# A helical minibinder against an Endozoicomonas anti-sigma factor antagonist

Our starting design was a 69-residue minibinder that laid two helices against an anti-sigma factor antagonist from Endozoicomonas, mostly along the target's C-terminal region.

The target: MALSINLEDHYNYTLVEIEGKVDAMSAKMLDRALESATFDGNRHLVLDCSHLSSISSEGLRVLMNARTQLARFHSLTLCNVSSAVASLFKLCGITRYIPLVKGVDEAEALLYAHDAALGKI

The starting binder: DEQAIAEDEEFLKLLQSLRKRTRRKLKAVLDGDPGSADGKKRIKFYRKVIDGANVLIEFTQNYLADFNN

Predicted starting complex, target first:
């Protein structure tokens, strides 16, 4: 299935809904979507991976780049990751640097702690 | 680079401070009236904040150890 990406703006984060496969060619679409989600706002990113079936090494590099660009100012959190994709993330070491949580509610808890540490709330 | 390392180190300190302050707030509720409706809500909230801080501390420490050295 071709990659489909939808962005939903919330108060302090952008929900990035990912469907299909992130392969070597479509990784650029993911990169542009994440760049767009952070361009005009200081926002956290929550990636909803409920329909993500697979991701290539190029896609993994895009995720790590996004995590690095957000640094301490904002968080990148993945949610609804299938067991197959989560196993791949663990094998490749992504789970050492990017939190995988069950759902959006758990991701919102992480954003809150992040902003509270920075004194924003 | 050097600026990114300094920013991550500062954030780690802020997270640790948040965790310490939130643990103190949690202890105060537990020592006071933890069974009230307000007490129960505050306990649940503070535990969520502490859990979030712990997760963020771990990931920040991993990043500093692996990419900023």
């Amino acid at each position: 299935m071709a990659l489909s990406i939808n962005l939903e703006d919330h108060y302090n984060y952008t929900l990035v809904e990912i469907e299909g496969k992130v392969d070597a060619m479509s990784a650029k679409m993911l990169d542009r979507a994440l760049e767009s989600a952070t361009f005009d706002g200081n926002r956290h990113l929550v990636l909803d991976c409920s329909h993500l079936s697979s991701i290539s090494s190029e896609g993994l590099r895009v995720l790590m780049n996004a995590r690095t660009q957000l640094a301490r100012f904002h968080s990148l959190t993945l949610c609804n990751v299938s067991s197959a994709v989560a196993s791949l993330f663990k094998l490749c070491g992504i789970t050492r640097y990017i939190p995988l949580v069950k759902g959006v509610d758990e991701a919102e808890a992480l954003l809150y702690a992040h902003d509270a540490a920075l004194g924003k709330i | 680079d050097e600026q990114a390392i300094a920013e991550d180190e500062e954030f780690l300190k802020l997270l640790q401070s948040l965790r310490k302050r939130t643990r103190r707030k949690l202890k105060a509720v537990l020592d006071g009236d933890p069974g009230s409706a307000d007490g129960k809500k505050r306990i649940k909230f503070y535990r969520k904040v502490i859990d979030g801080a712990n997760v963020l501390i771990e990931f920040t420490q991993n990043y500093l150890a692996d990419f900023n050295n």

Every statement about binding here rests on a computed assessment of a modelled structure, and nothing was measured.

On binder helix 1, E7 and F11 touched target R72, and F11 also reached target H114 and L118. Binder L14, L15 and L18 together covered a patch of target alanines, A113, A116 and A117.

On helix 2, F45 and V49 met target Y112, while V55, L56 and F59 spanned the target's C-terminal helix and its T95 to P99 stretch. Near the binder's tip, N62, D66 and F67 gathered around target R96 and Y97.

Each design was made from the best one so far, which we will call the template.

## Helix 2 at target R96 and Y112

We begin with D66T, near the tip of helix 2, which left predicted affinity about the same. The aspartate had formed a salt bridge with target R96 and a hydrogen bond to target Y97, whereas threonine only grazed R96. Elsewhere, binder K48 gained a salt bridge to target E108, which may have offset the loss. The template stayed.

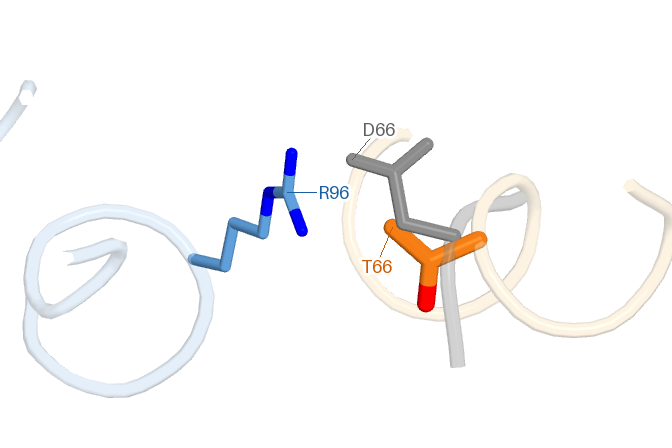
D66T near target R96, with the old binder laid onto the new pose, the old side chain gray, the new one orange and target residues blue. Each close-up shows one of several predicted models, with close polar atoms joined by dashes; only those that persist from model to model count as bonds in the text.

F45L, earlier in helix 2, was predicted to be harmless but no improvement, so it was not kept. Leucine rested against target Y112 as phenylalanine had, suggesting that this contact did not require an aromatic ring.

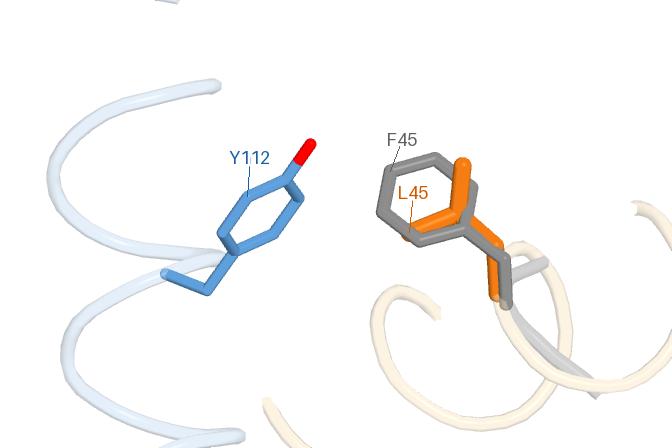
F45L beside target Y112, with the old binder laid onto the new pose.

## The alanine patch

With L14Y on helix 1, computed binding went down. Leucine had sat on target A117, but the binder now adopted a different pose, with tyrosine hydrogen-bonded to the backbone of target L91. A new hydrogen bond means little if the rest of the interface moves.

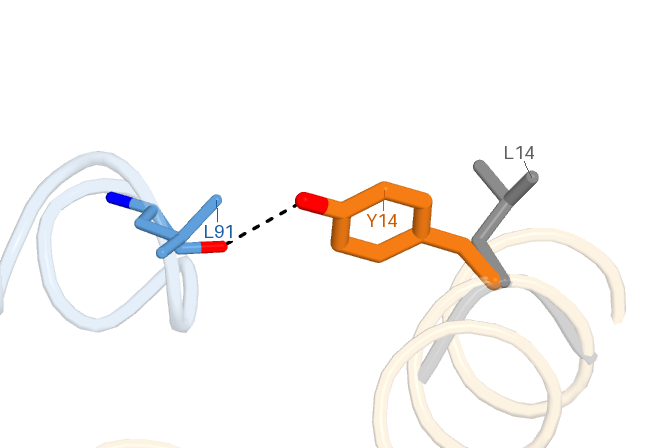
L14Y near target L91, with the old binder laid onto the new pose.

L14F, at the same position, decreased predicted affinity sharply. The binder could not be placed reliably, so there were no new contacts to read. Since both aromatics did worse, the spot over target A117 probably suited leucine's smaller, branched shape.

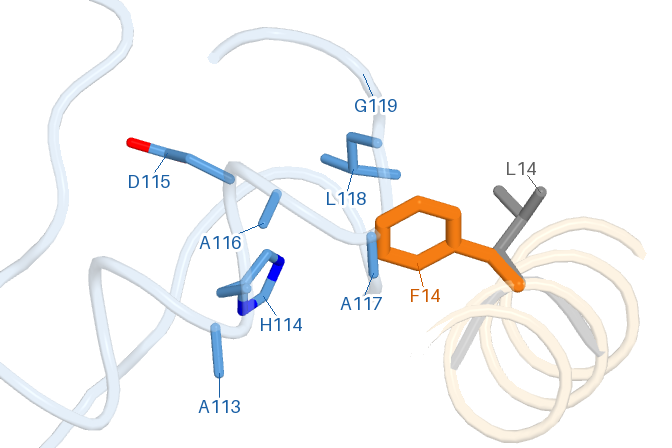
L14F laid onto the template's pose, beside target A113 through G119.

Further along helix 1, R21F was predicted to be very harmful. Arginine had only brushed target A116, and the mutant had no dependable pose. So faint a contact does not explain the loss, though trading a charge for a hydrophobic ring at the rim may have mattered.

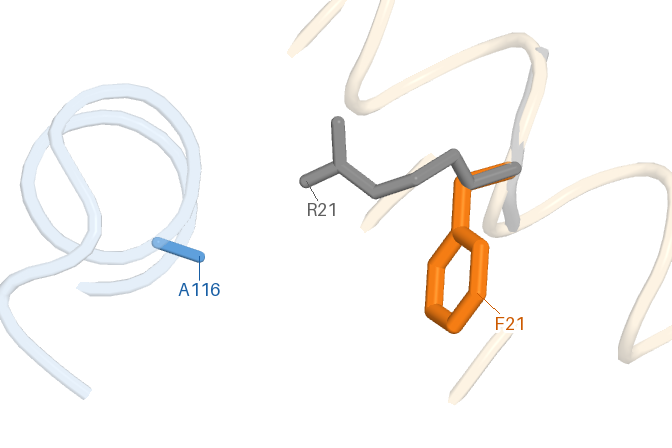
R21F laid onto the template's pose, near target A116.

## Around target R96, H114 and Y112

N62W, on helix 2, lowered computed binding. Asparagine had hydrogen-bonded to target R96, including its backbone, and with tryptophan the placement became uncertain. The bulky ring presumably could not reproduce that compact polar fit.

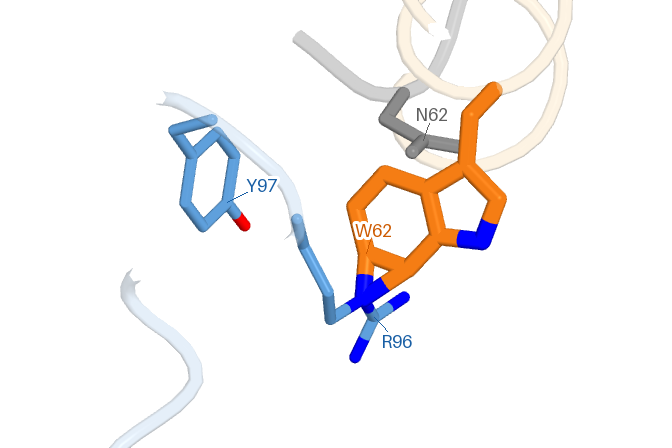
N62W beside target R96 and Y97.

Back on helix 1, F11Q brought a large drop in predicted affinity. Phenylalanine had lain against target R72, H114 and L118, while glutamine gave no convincing pose. That surface seemed to need a broad hydrophobic face, which a flexible amide lacks.

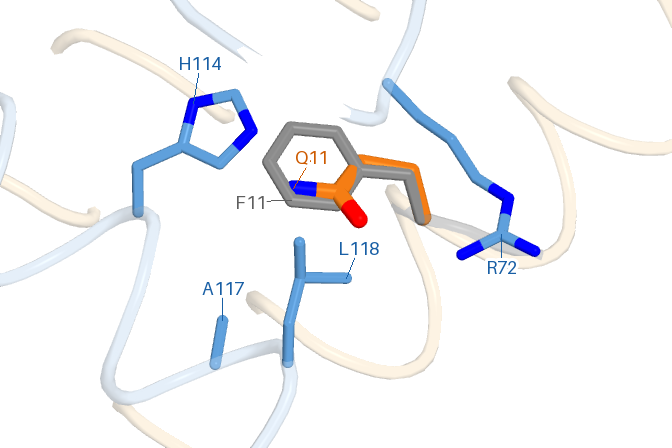
F11Q laid onto the template's pose, among target R72, H114, A117 and L118.

F45W on helix 2 was predicted to be harmful. The binder changed pose, and residue 45 left target Y112 for target S87 and L88. Leucine had been tolerated here, so tryptophan may simply have been too large. The starting design was still the template.

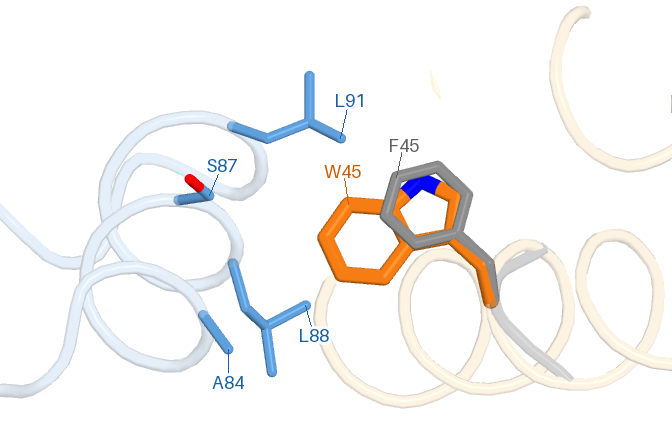
F45W near target A84, S87, L88 and L91, with the old binder laid onto the new pose.

The next design combined V55S and D66S on helix 2, and predicted affinity increased. Valine had touched target P99 and L110, but S55 had no lasting partner. S66 gave up aspartate's bonds to target R96 and Y97 and merely skimmed R96.

Meanwhile, binder K48 formed a salt bridge with target E108 and took over target Y112 from binder F45 and V49. That shift also appeared with D66T, so it cannot by itself explain the gain. This design did not separate the two mutations, and both entered the template.

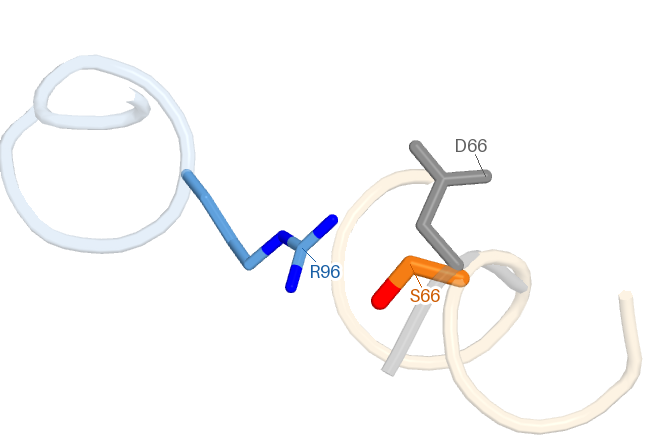
D66S near target R96, with the old binder laid onto the new pose.

## Helix 1 along the target's C-terminal helix

With F11W, computed binding went up, and the mutation was kept. In the template, phenylalanine touched target H114 and L118. Tryptophan held both and added target A117, although binder L15 lost its own contact there. The larger ring plausibly covered this surface more fully. At the far end, binder S66 gained a hydrogen bond to target R96.

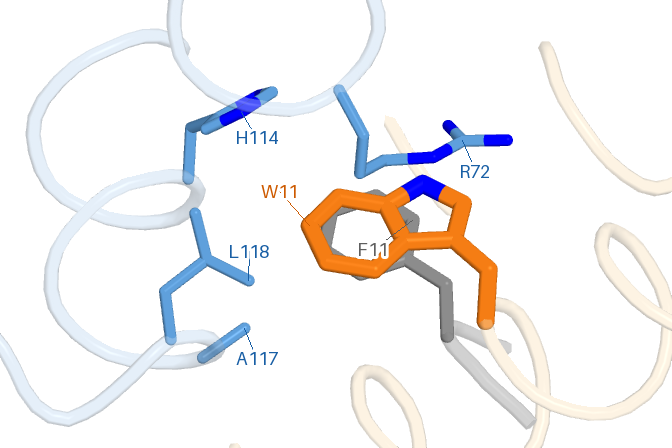
F11W among target R72, H114, A117 and L118.

Pairing W11L with L15F decreased predicted affinity greatly. L11 touched only target R72, while F15 settled on target H114 and A117, where L15 had only grazed A117. A ring one turn along apparently could not replace tryptophan, though either mutation could have caused the loss. Neither was kept.

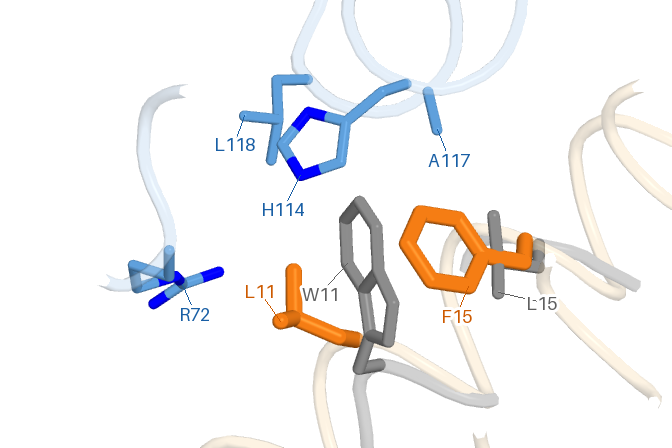
W11L and L15F beside target R72, H114, A117 and L118.

L18A was predicted to be helpful and joined the template. Alanine kept leucine's contacts with target A116 and A117 but gave up target A113. Binder L15 regained target A117, binder F45 returned to target Y112, and binder R21 hydrogen-bonded to the backbone of target A116. Alanines make a shallow surface, and a shorter side chain may have let the helices sit closer.

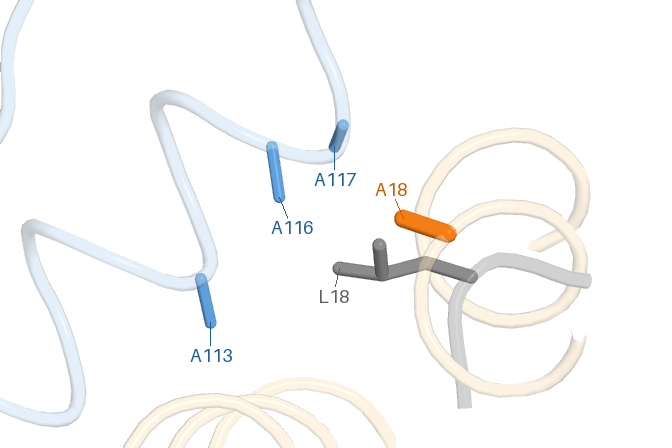
L18A facing target A113, A116 and A117.

## The flanks of the interface

The reversal S55V on helix 2 left computed binding about level, so serine stayed. Valine rested on target L110, which serine scarcely reached. This hints that D66S mattered more in the earlier pair, although the template had changed since then.

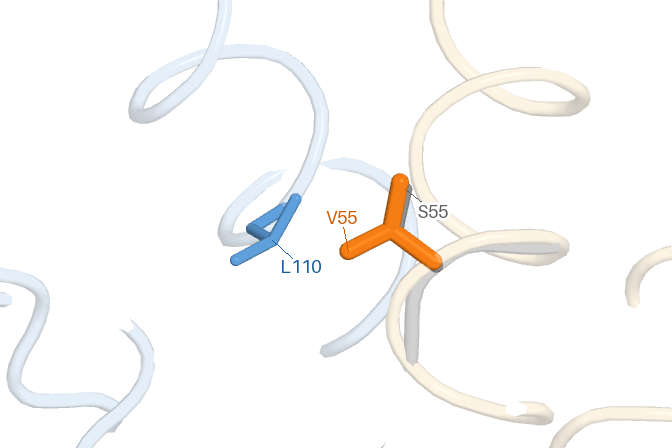
S55V beside target L110.

One turn back, D51R made no clear difference to predicted affinity and was not kept. Aspartate had no regular partner, whereas arginine formed a salt bridge with target D105, as did binder K48. Binder S66, however, lost its hydrogen bond to target R96. Exposed salt bridges compete with water, which may be why these added little.

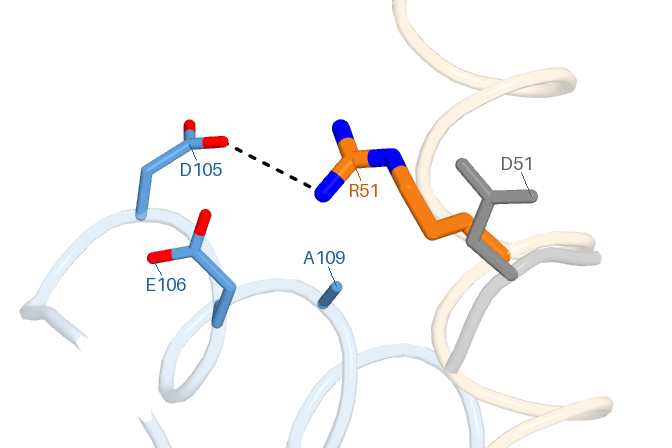
D51R near target D105, E106 and A109.

K13S on helix 1 was predicted to be neutral, and the template stayed. Neither lysine nor serine made a lasting contact with the target, so the charge probably played little part at the interface.

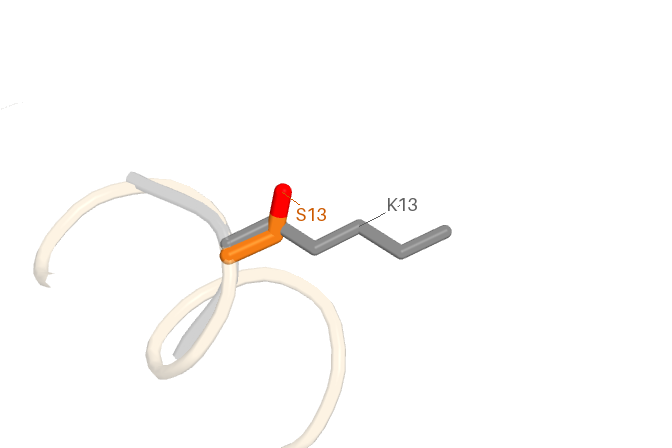
K13S, with no target residue close enough to draw.

After R47K on helix 2, computed binding held steady, and arginine remained. The swap preserved the charge, and neither side chain engaged the target consistently. Neighbouring binder K48 picked up target D105 without evident benefit.

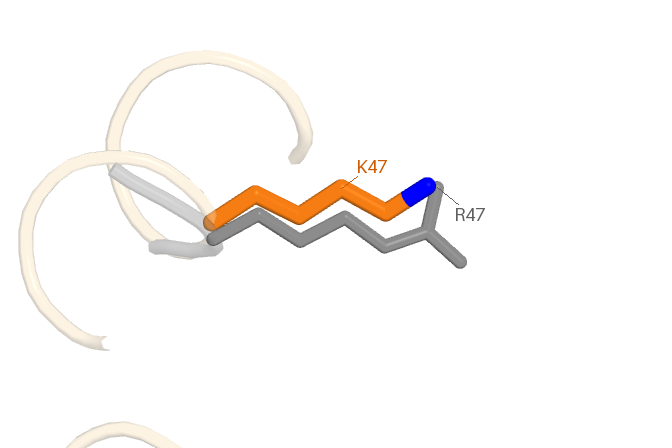
R47K, with no target residue within drawing range.

## Helix 1 near target R72 and I121

W11Q decreased predicted affinity. Tryptophan had by now spanned target R72, H114, A117 and L118, while glutamine only brushed H114 and A117. The salt bridge from binder D8 to target R72 went too, as did the hydrogen bond from binder S66 to target R96. As with F11Q, losing the ring was the likely cause.

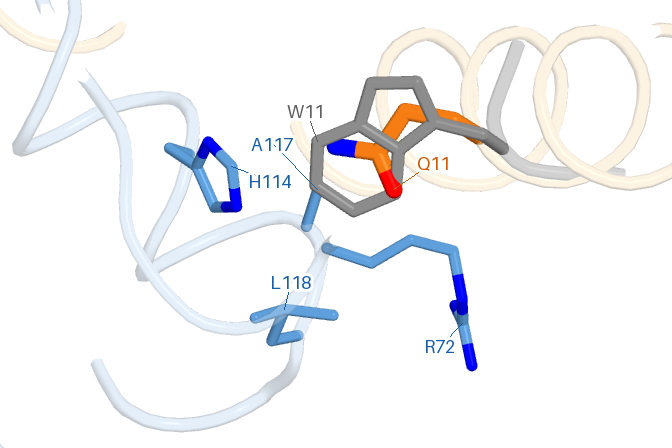
W11Q among target R72, H114, A117 and L118.

K25I, late in helix 1, left predicted affinity essentially unchanged and was not carried forward. Lysine had just reached target I121, and isoleucine found no stable contact, so its hydrophobic surface apparently went unused.

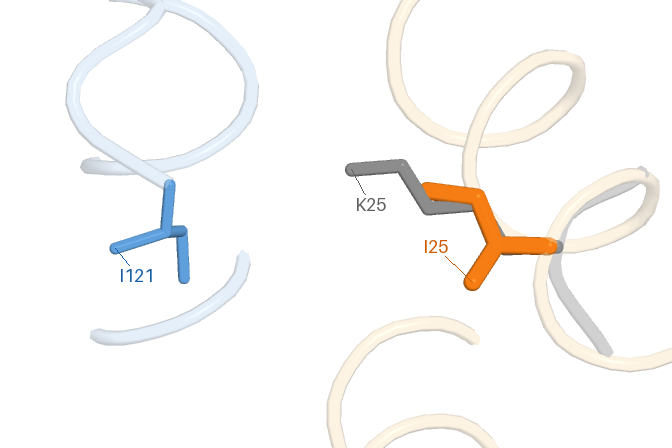
K25I near target I121.

With D8A, early in helix 1, computed binding went up, and this design became the template. Aspartate had formed a salt bridge with target R72, while alanine had no persistent partner. The contacts do not explain the gain, though alanine's greater tendency to form a helix is one possibility.

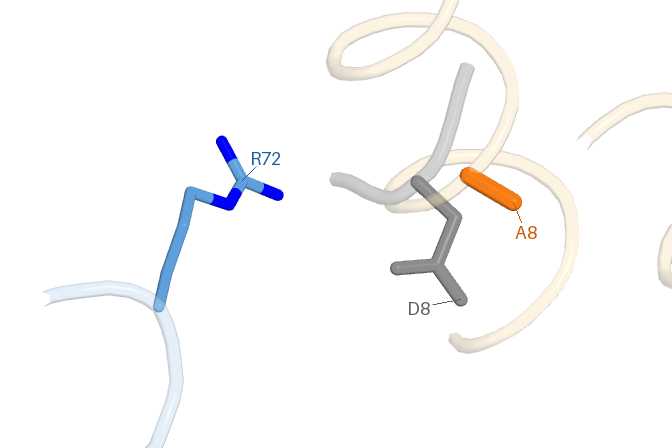
D8A near target R72.

## What this target wants

The best design carried D8A, F11W, L18A, V55S and D66S. Its predicted binding was far better than the start's, and its interface was modelled with confidence.

Its sequence: DEQAIAEAEEWLKLLQSARKRTRRKLKAVLDGDPGSADGKKRIKFYRKVIDGANSLIEFTQNYLASFNN

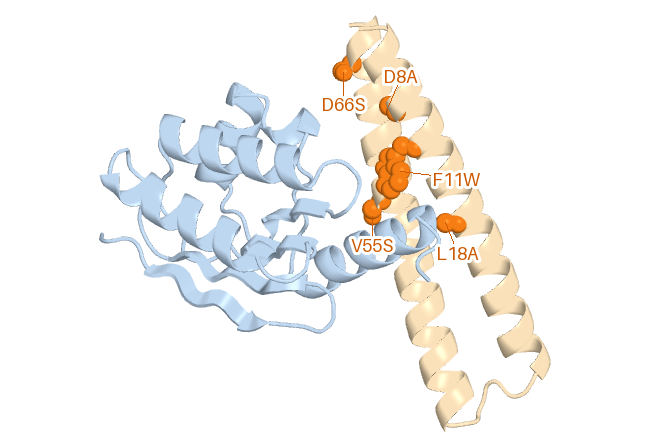
The whole final complex, with the target pale blue, the binder pale orange and side chains that differ from the start as orange spheres.

On helix 1, the predictions favored a large aromatic at position 11, with tryptophan the best tried, against target R72, H114, A117 and L118. Over the target's alanine patch, they favored leucine at binder position 14 and a small alanine at 18, with binder R21 reaching the backbone of target A116.

On helix 2, the modelled interface used F45 against target Y112 and I121, and K48 in a salt bridge with target E108. Binder L56 covered target L110, A113 and H114, while binder F59 and Y63 lay along target R96 to P99. Of these binder positions, only 45 was varied, and leucine also served. Near target R96, the predictions favored compact polar residues, asparagine at binder position 62 and probably serine at 66.

They argued against aromatics at binder positions 14 and 21, tryptophan at 45 or 62, and giving up the ring at 11. Extra salt bridges to target D105 brought no predicted gain, so matching side-chain size to the target's surface appeared to matter more than adding charges at the rim.